Researcher: The target is a bacterial putative enzyme related to lactoylglutathione lyase.

Target sequence: MSTPHVQRVSFVLAVHDLPRSTAYWRDVLGWELGFEDSGNWSFMFRDSVGVHLGECKDAIAPADLGDHSYFAYVVMDDLDAYHAEIAAKGAEIIAAPADKPWRMREMPVRTVDGHRIMFAQELG

Starting minibinder: DVKLSKRAENIKLNLLDQVRFYASELGIDYNIDMDVSKEGDIVTFTITLTDPETGDTKTFTVKVEDN

Backbone model:
Amino acid sequence: MSTPHVQRVSFVLAVHDLPRSTAYWRDVLGWELGFEDSGNWSFMFRDSVGVHLGECKDAIAPADLGDHSYFAYVVMDDLDAYHAEIAAKGAEIIAAPADKPWRMREMPVRTVDGHRIMFAQELG
Amino acid sequence: DVKLSKRAENIKLNLLDQVRFYASELGIDYNIDMDVSKEGDIVTFTITLTDPETGDTKTFTVKVEDN
């Protein structure tokens, strides 16, 4: 019997205004739209990572989930280039990219919906 | 038979997972077919969902640069 291993992950997020959230992920964060079901779902992707945006007008707002409520830690190969891209497009960058003692460069971002995501790069 | 980079293969798998999740949320056992074509550096994924009970179809097309 072989040991089970994870193959892929996608994140599923509830949003209050699906068209607004879809446009933000595409136009501000630079993710791609796979497909959508208007008024219900938008399926965003970047490389191997998926984000499913589900419209739920009565969901608890992410601001009410406390300080440690990041939904993902996303490691990429050129964080400074990504920072420049999304900053130019109006992203809310909670803190500028900074090197950490654990040999990662990190940039916390808040989406238009209030979801928090950490983008990072290994320093080697 | 189209040769894809590792990045494009990951995008292909991601798109398939998205339509599978969607089908599961709707409770419809869609037949899912994907066609992949490449012209120059542009890869086109065409996904067709067919409801086996009604014959109704939905088609989505995604183009990515793969160079």

Modeller: All the structures and binding outcomes here are computed estimates, and none has been measured.

Researcher: The binder's I11 rests against target F45 and D47, and its D17 forms a salt bridge with target R8. Does I11->K + D17->N compromise binding relative to this starting template?

Modeller: Yes, predicted binding falls sharply, and the binder cannot be placed reliably. A charge beside an aromatic ring and the loss of a salt bridge could each be costly.

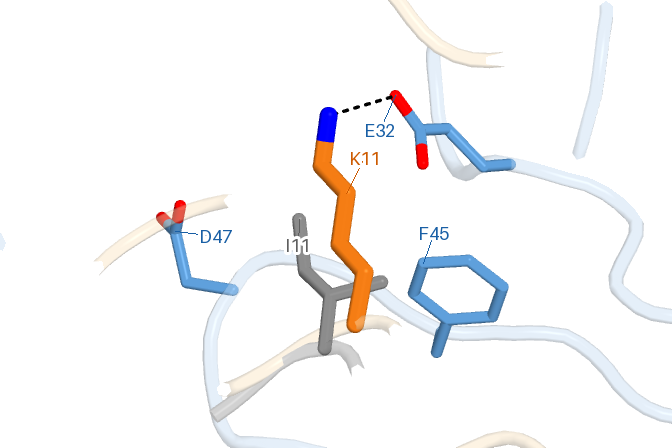
I11->K near target E32, F45 and D47, with the old side chain gray, the new one orange and target residues blue. The close-ups each come from a single predicted structure, whose polar contacts are dashed; the text follows the consensus of the predictions, so the two can differ.

Researcher: Binder N10 touches target S48. Is it true that N10->T leaves binding unaffected?

Modeller: Yes, essentially unaffected in the prediction, so the template stays. Threonine, also small and polar, keeps that contact.

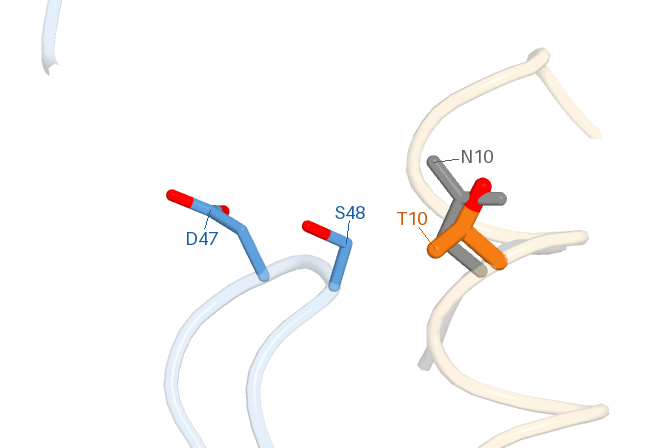
N10->T beside target D47 and S48.

Researcher: Binder I11 meets target F45 and D47, while L13 lies against target R8. Does I11->F + L13->S give the target a stronger partner?

Modeller: No, a weaker one is predicted. Serine still reaches R8, but phenylalanine touches only F45. Nearby contacts shift, with binder V62 leaving F45 and binder N14 losing its hydrogen bond to target V49. The larger ring may fit poorly, though either replacement could be responsible.

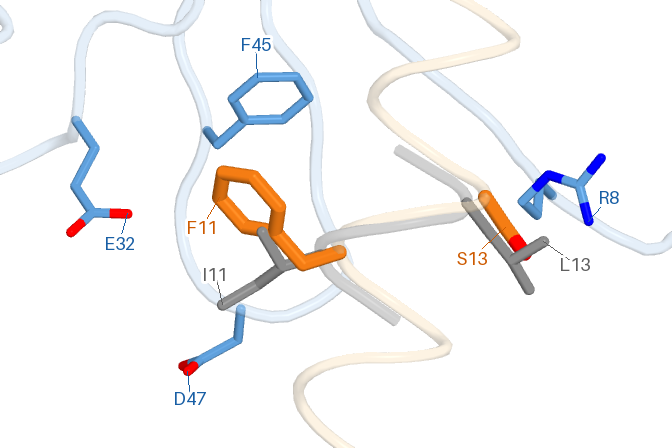
I11->F + L13->S with target R8, F45 and D47.

Researcher: F60, on the binder's third strand, contacts target F35. With F60->V, would binding suffer?

Modeller: No, it is expected to hold steady, and the template keeps F60. Valine still touches F35, and binder L49 joins it, perhaps compensating for the missing ring.

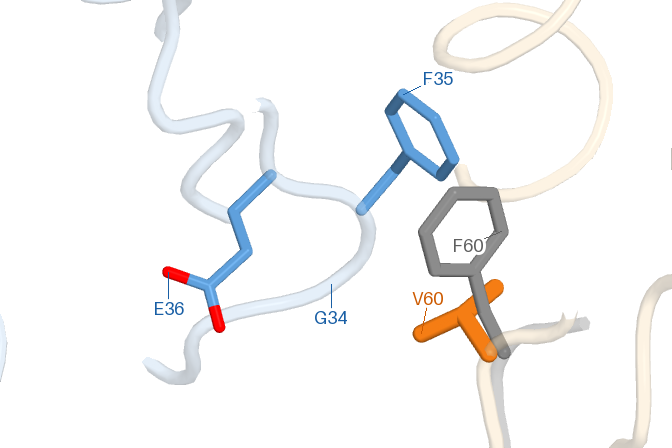
F60->V beside target G34, F35 and E36.

Researcher: N14, on the binder's helix, hydrogen-bonds to the backbone of target D47 and V49. Does N14->V compromise binding?

Modeller: No, it's a predicted improvement, and this becomes the template. Valine gives up those bonds and nestles against target S48. Polar groups must shed water to bind, so the bonds may have been worth less than a compact nonpolar contact.

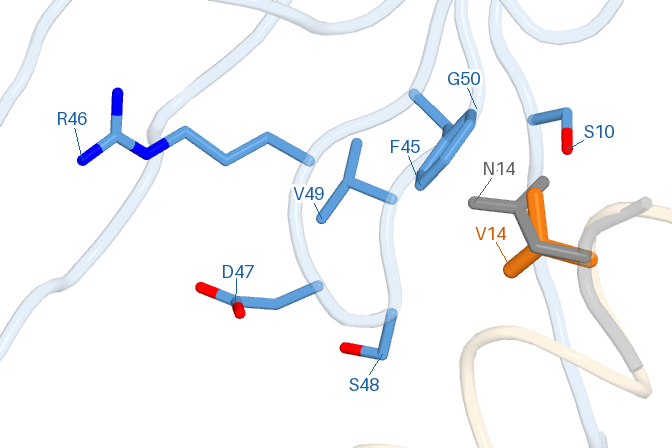
N14->V with target F45, D47, S48 and V49.

Researcher: Binder Q18 touches target F43 and H52 and hydrogen-bonds to the M44 backbone, while binder E65 has no lasting contact. Would Q18->S + E65->P leave binding unaffected?

Modeller: No, modelled binding rises, and both replacements enter the template. Serine meets target F35 and F43 and hydrogen-bonds to H52. Binder V14 now reaches target V49, and binder Y22 reaches target W41. Serine may let the helix settle better, although P65, still without steady contact, could contribute indirectly.

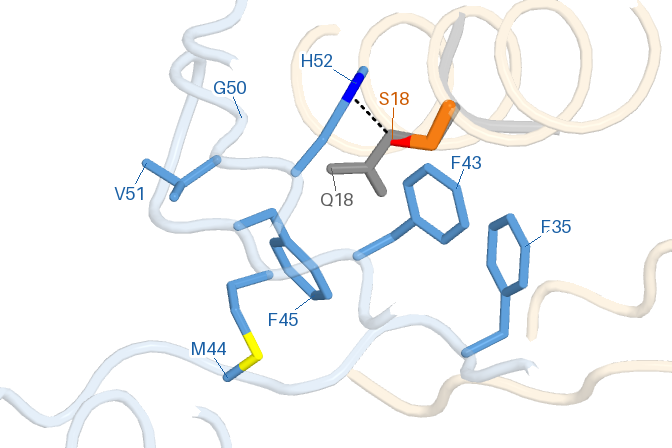
Q18->S among target F35, F43, M44 and H52.

Researcher: Binder L13 and D17 both touch target R8, the aspartate through a salt bridge. Does L13->M + D17->Y make a stronger partner than this template?

Modeller: No, a weaker one, by the prediction. Both new side chains lie against R8, but neither offsets its charge. The missing salt bridge is a plausible cause, though this pair doesn't isolate it.

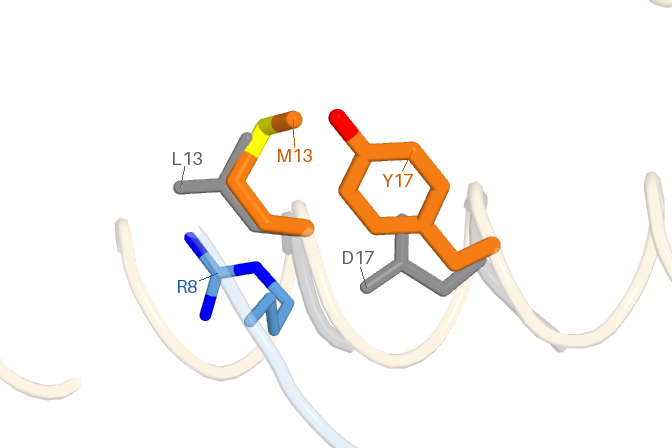
L13->M + D17->Y around target R8.

Researcher: Binder Y22 contacts target F35, W41 and F43 and hydrogen-bonds to D37, and binder L13 touches target R8. Would binding suffer with L13->K + Y22->I?

Modeller: Yes, predicted binding suffers badly. Lysine puts a positive charge beside R8. Isoleucine touches target F35, W41 and H52 but loses D37 and F43, and binder S18 loses its hydrogen bond to H52. Repulsion and the loss of tyrosine's ring and hydroxyl may both matter.

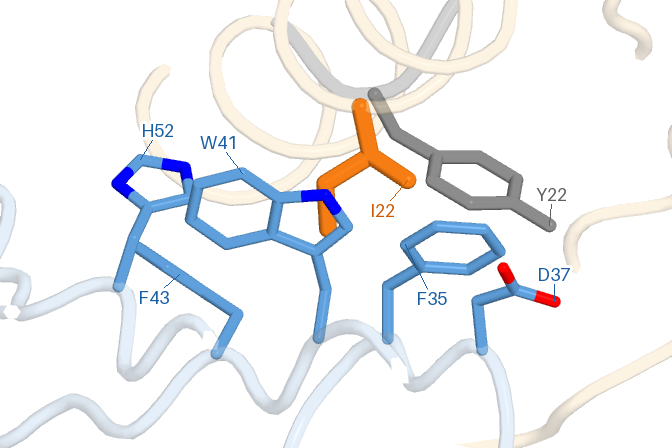
Y22->I among target F35, D37, W41, F43 and H52.

Researcher: Binder R7 forms a salt bridge with target D47, and binder S18 sits against target F35, F43 and H52. Does R7->P + S18->R compromise binding?

Modeller: Yes, severely in the prediction, which finds no dependable bound arrangement. Proline cannot make the salt bridge and may distort the helix, while a long, charged arginine probably suits the aromatic patch poorly.

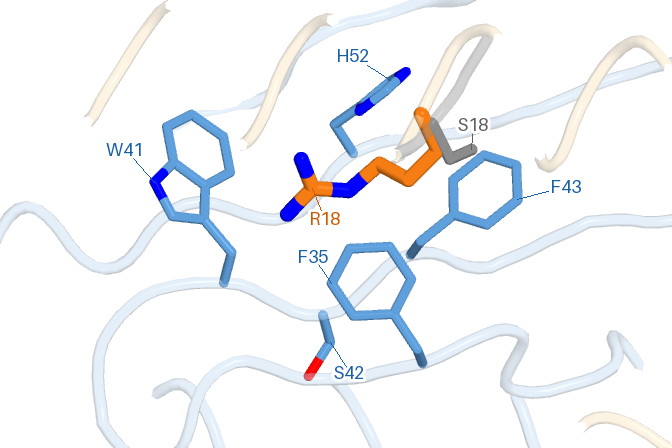
S18->R near target F35, W41, F43 and H52.

Researcher: Is it true that L13->N alone, replacing the leucine against target R8, leaves binding unaffected?

Modeller: Yes, computed binding is about the same, and the template keeps leucine. Asparagine also touches R8, suggesting this position needn't be hydrophobic. That points more suspicion at the replacements paired earlier with L13->S and L13->M.

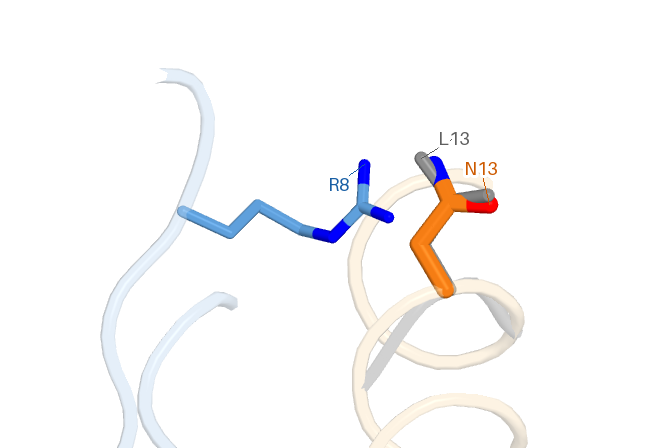
L13->N beside target R8.

Researcher: Binder S18 contacts target F35, F43 and H52, and binder V64 touches target F45. Does S18->N + V64->I give a stronger partner?

Modeller: No, a far weaker one is predicted. Both positions keep their contacts, including the hydrogen bond to H52, but binder V14 loses target V49 and binder Y22 loses target W41. Added bulk may shift the helix, though the contacts hardly explain so large a drop.

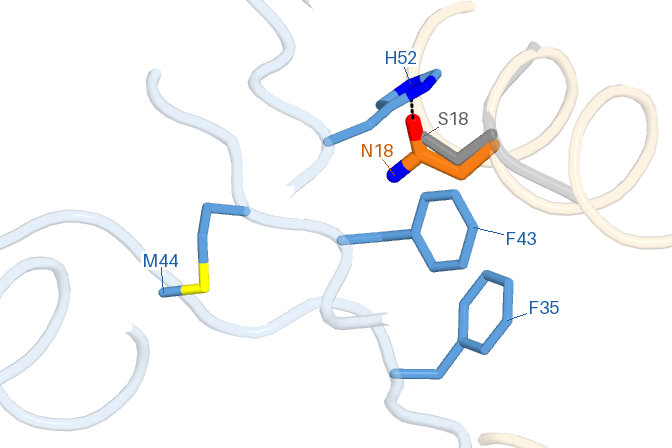
S18->N with target F35, F43, M44 and H52.

Researcher: E53, in a binder loop, makes no consistent contact with the target. Would binding suffer with E53->D?

Modeller: No, it holds steady in the model, and the template is unchanged. Aspartate keeps the charge and likewise stays off the interface.

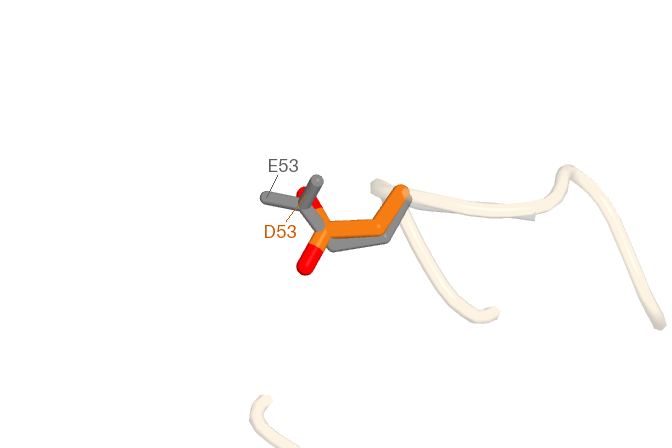
E53->D, with no target residue near enough to show.

Researcher: N31, on the binder's first strand, also lacks a steady contact. Does N31->D compromise binding?

Modeller: No, it is predicted to match the template, which stays. The added charge is probably too far from the target to matter.

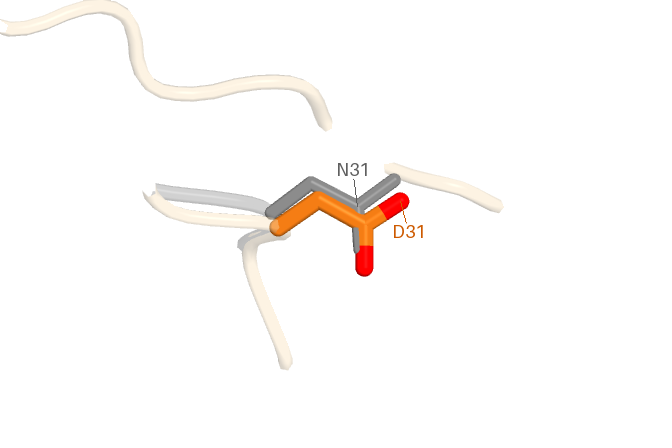
N31->D, with no target residue in range.

Researcher: Binder V14 touches target S48 and V49, while binder S18 meets target F35 and F43 and bonds to H52. Would V14->L + S18->M leave binding unaffected?

Modeller: Yes, essentially unaffected as modelled, and neither is adopted. Leucine keeps valine's contacts, while methionine loses the hydrogen bond and lies against target F35, F43 and F45. Flexible nonpolar packing may compensate, so small size isn't the only option at position 18.

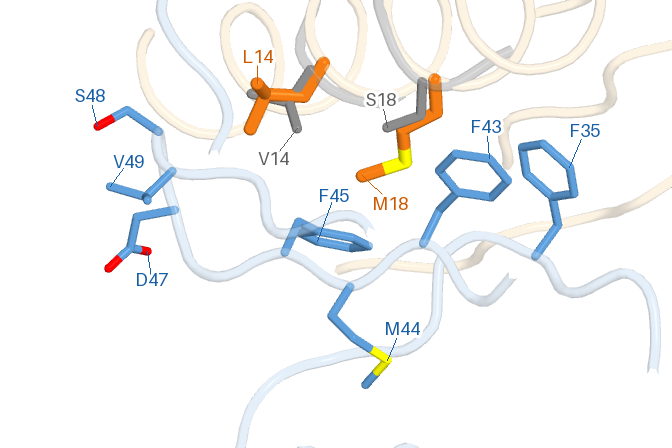
V14->L + S18->M with target F35, F43, F45, S48 and V49.

Researcher: Binder R7 pairs with target D47, and binder Y22 contacts target F35, D37, W41 and F43. Does R7->D + Y22->W make a stronger partner?

Modeller: No, it is computed to be weaker. Aspartate makes no steady contact. Tryptophan keeps F35, F43 and a hydrogen bond to D37 but loses W41, and binder V14 slips off target V49. The lost salt bridge, the bigger ring or both could account for it.

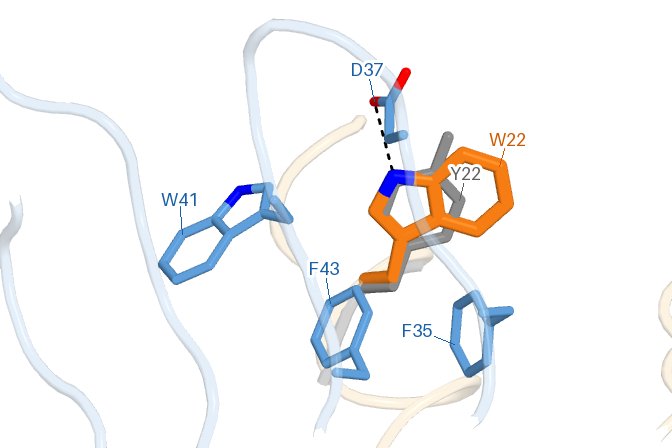
Y22->W among target F35, D37, W41 and F43.

Researcher: Binder N10 touches target S48, while D33, on the binder's first strand, has no lasting contact. Would binding suffer with N10->G + D33->K?

Modeller: No, predicted binding actually improves, making this the template. Glycine only grazes S48, and lysine finds no steady partner. The contacts don't explain the gain, and neither replacement can be credited alone.

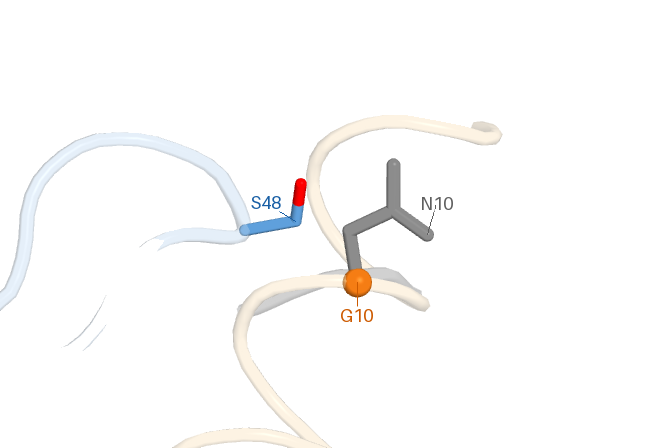
N10->G beside target S48.

Researcher: L26, on the binder's helix, just brushes target N40. Does L26->M compromise binding?

Modeller: No, it matches the template in the prediction and isn't carried forward. Methionine only skims target D37 and N40, probably too lightly to matter.

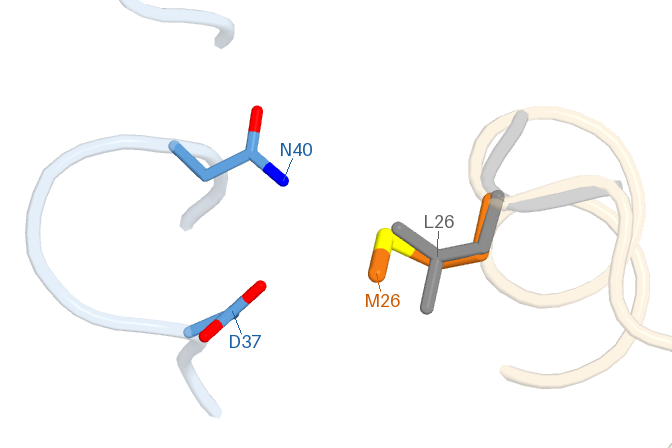
L26->M near target D37 and N40.

Researcher: M34, on the binder's first strand, has no regular target contact. Is it true that M34->P leaves binding unaffected?

Modeller: Yes, expected binding is much the same, so the template stays. Proline makes no steady contact either. It can disrupt a strand, but no cost to binding shows here.

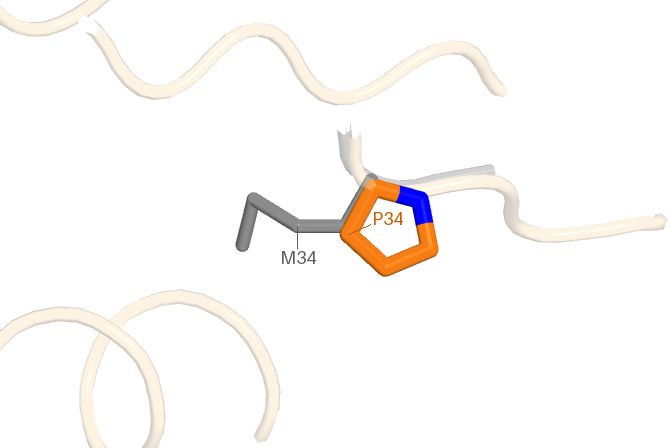
M34->P, with no target residue close enough to draw.

Researcher: Which design is best overall?

Modeller: The one carrying N10->G + N14->V + Q18->S + D33->K + E65->P. Its interface is modelled with confidence, and its predicted binding is far better than the starting design's.

Final sequence: DVKLSKRAEGIKLVLLDSVRFYASELGIDYNIKMDVSKEGDIVTFTITLTDPETGDTKTFTVKVPDN

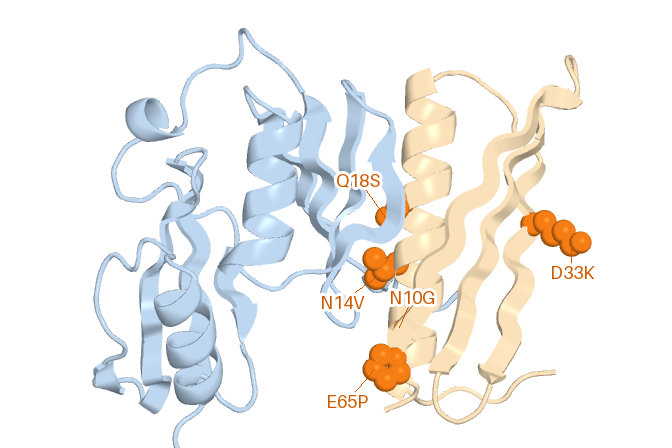
The final complex, with the target pale blue, the binder pale orange and side chains that differ from the start as orange spheres.

Researcher: What does this target want from a binder?

Modeller: The predictions favor a helix and a strand covering its aromatic surface with nonpolar side chains. Binder I11, L15, V62 and V64 cover target F45, binder V19 and F60 meet target F35, and binder F21 reaches target V12, W41, F43 and H52. Tyrosine at binder position 22 adds both ring packing and a hydrogen bond to target D37.

At binder position 14, valine is favored over asparagine, the only gain traced to a single replacement. Position 18 suits serine bonded to target H52, or methionine when paired with leucine at 14. Complementary charges complete the interface, with binder R7 facing target D47 and binder D17 facing target R8.

The predictions argue against removing those salt bridges, placing lysine beside target R8, or giving the binder lysine or phenylalanine at 11, arginine or asparagine at 18, or isoleucine or tryptophan at 22. Each of those warnings comes from paired replacements, so the individual costs remain uncertain.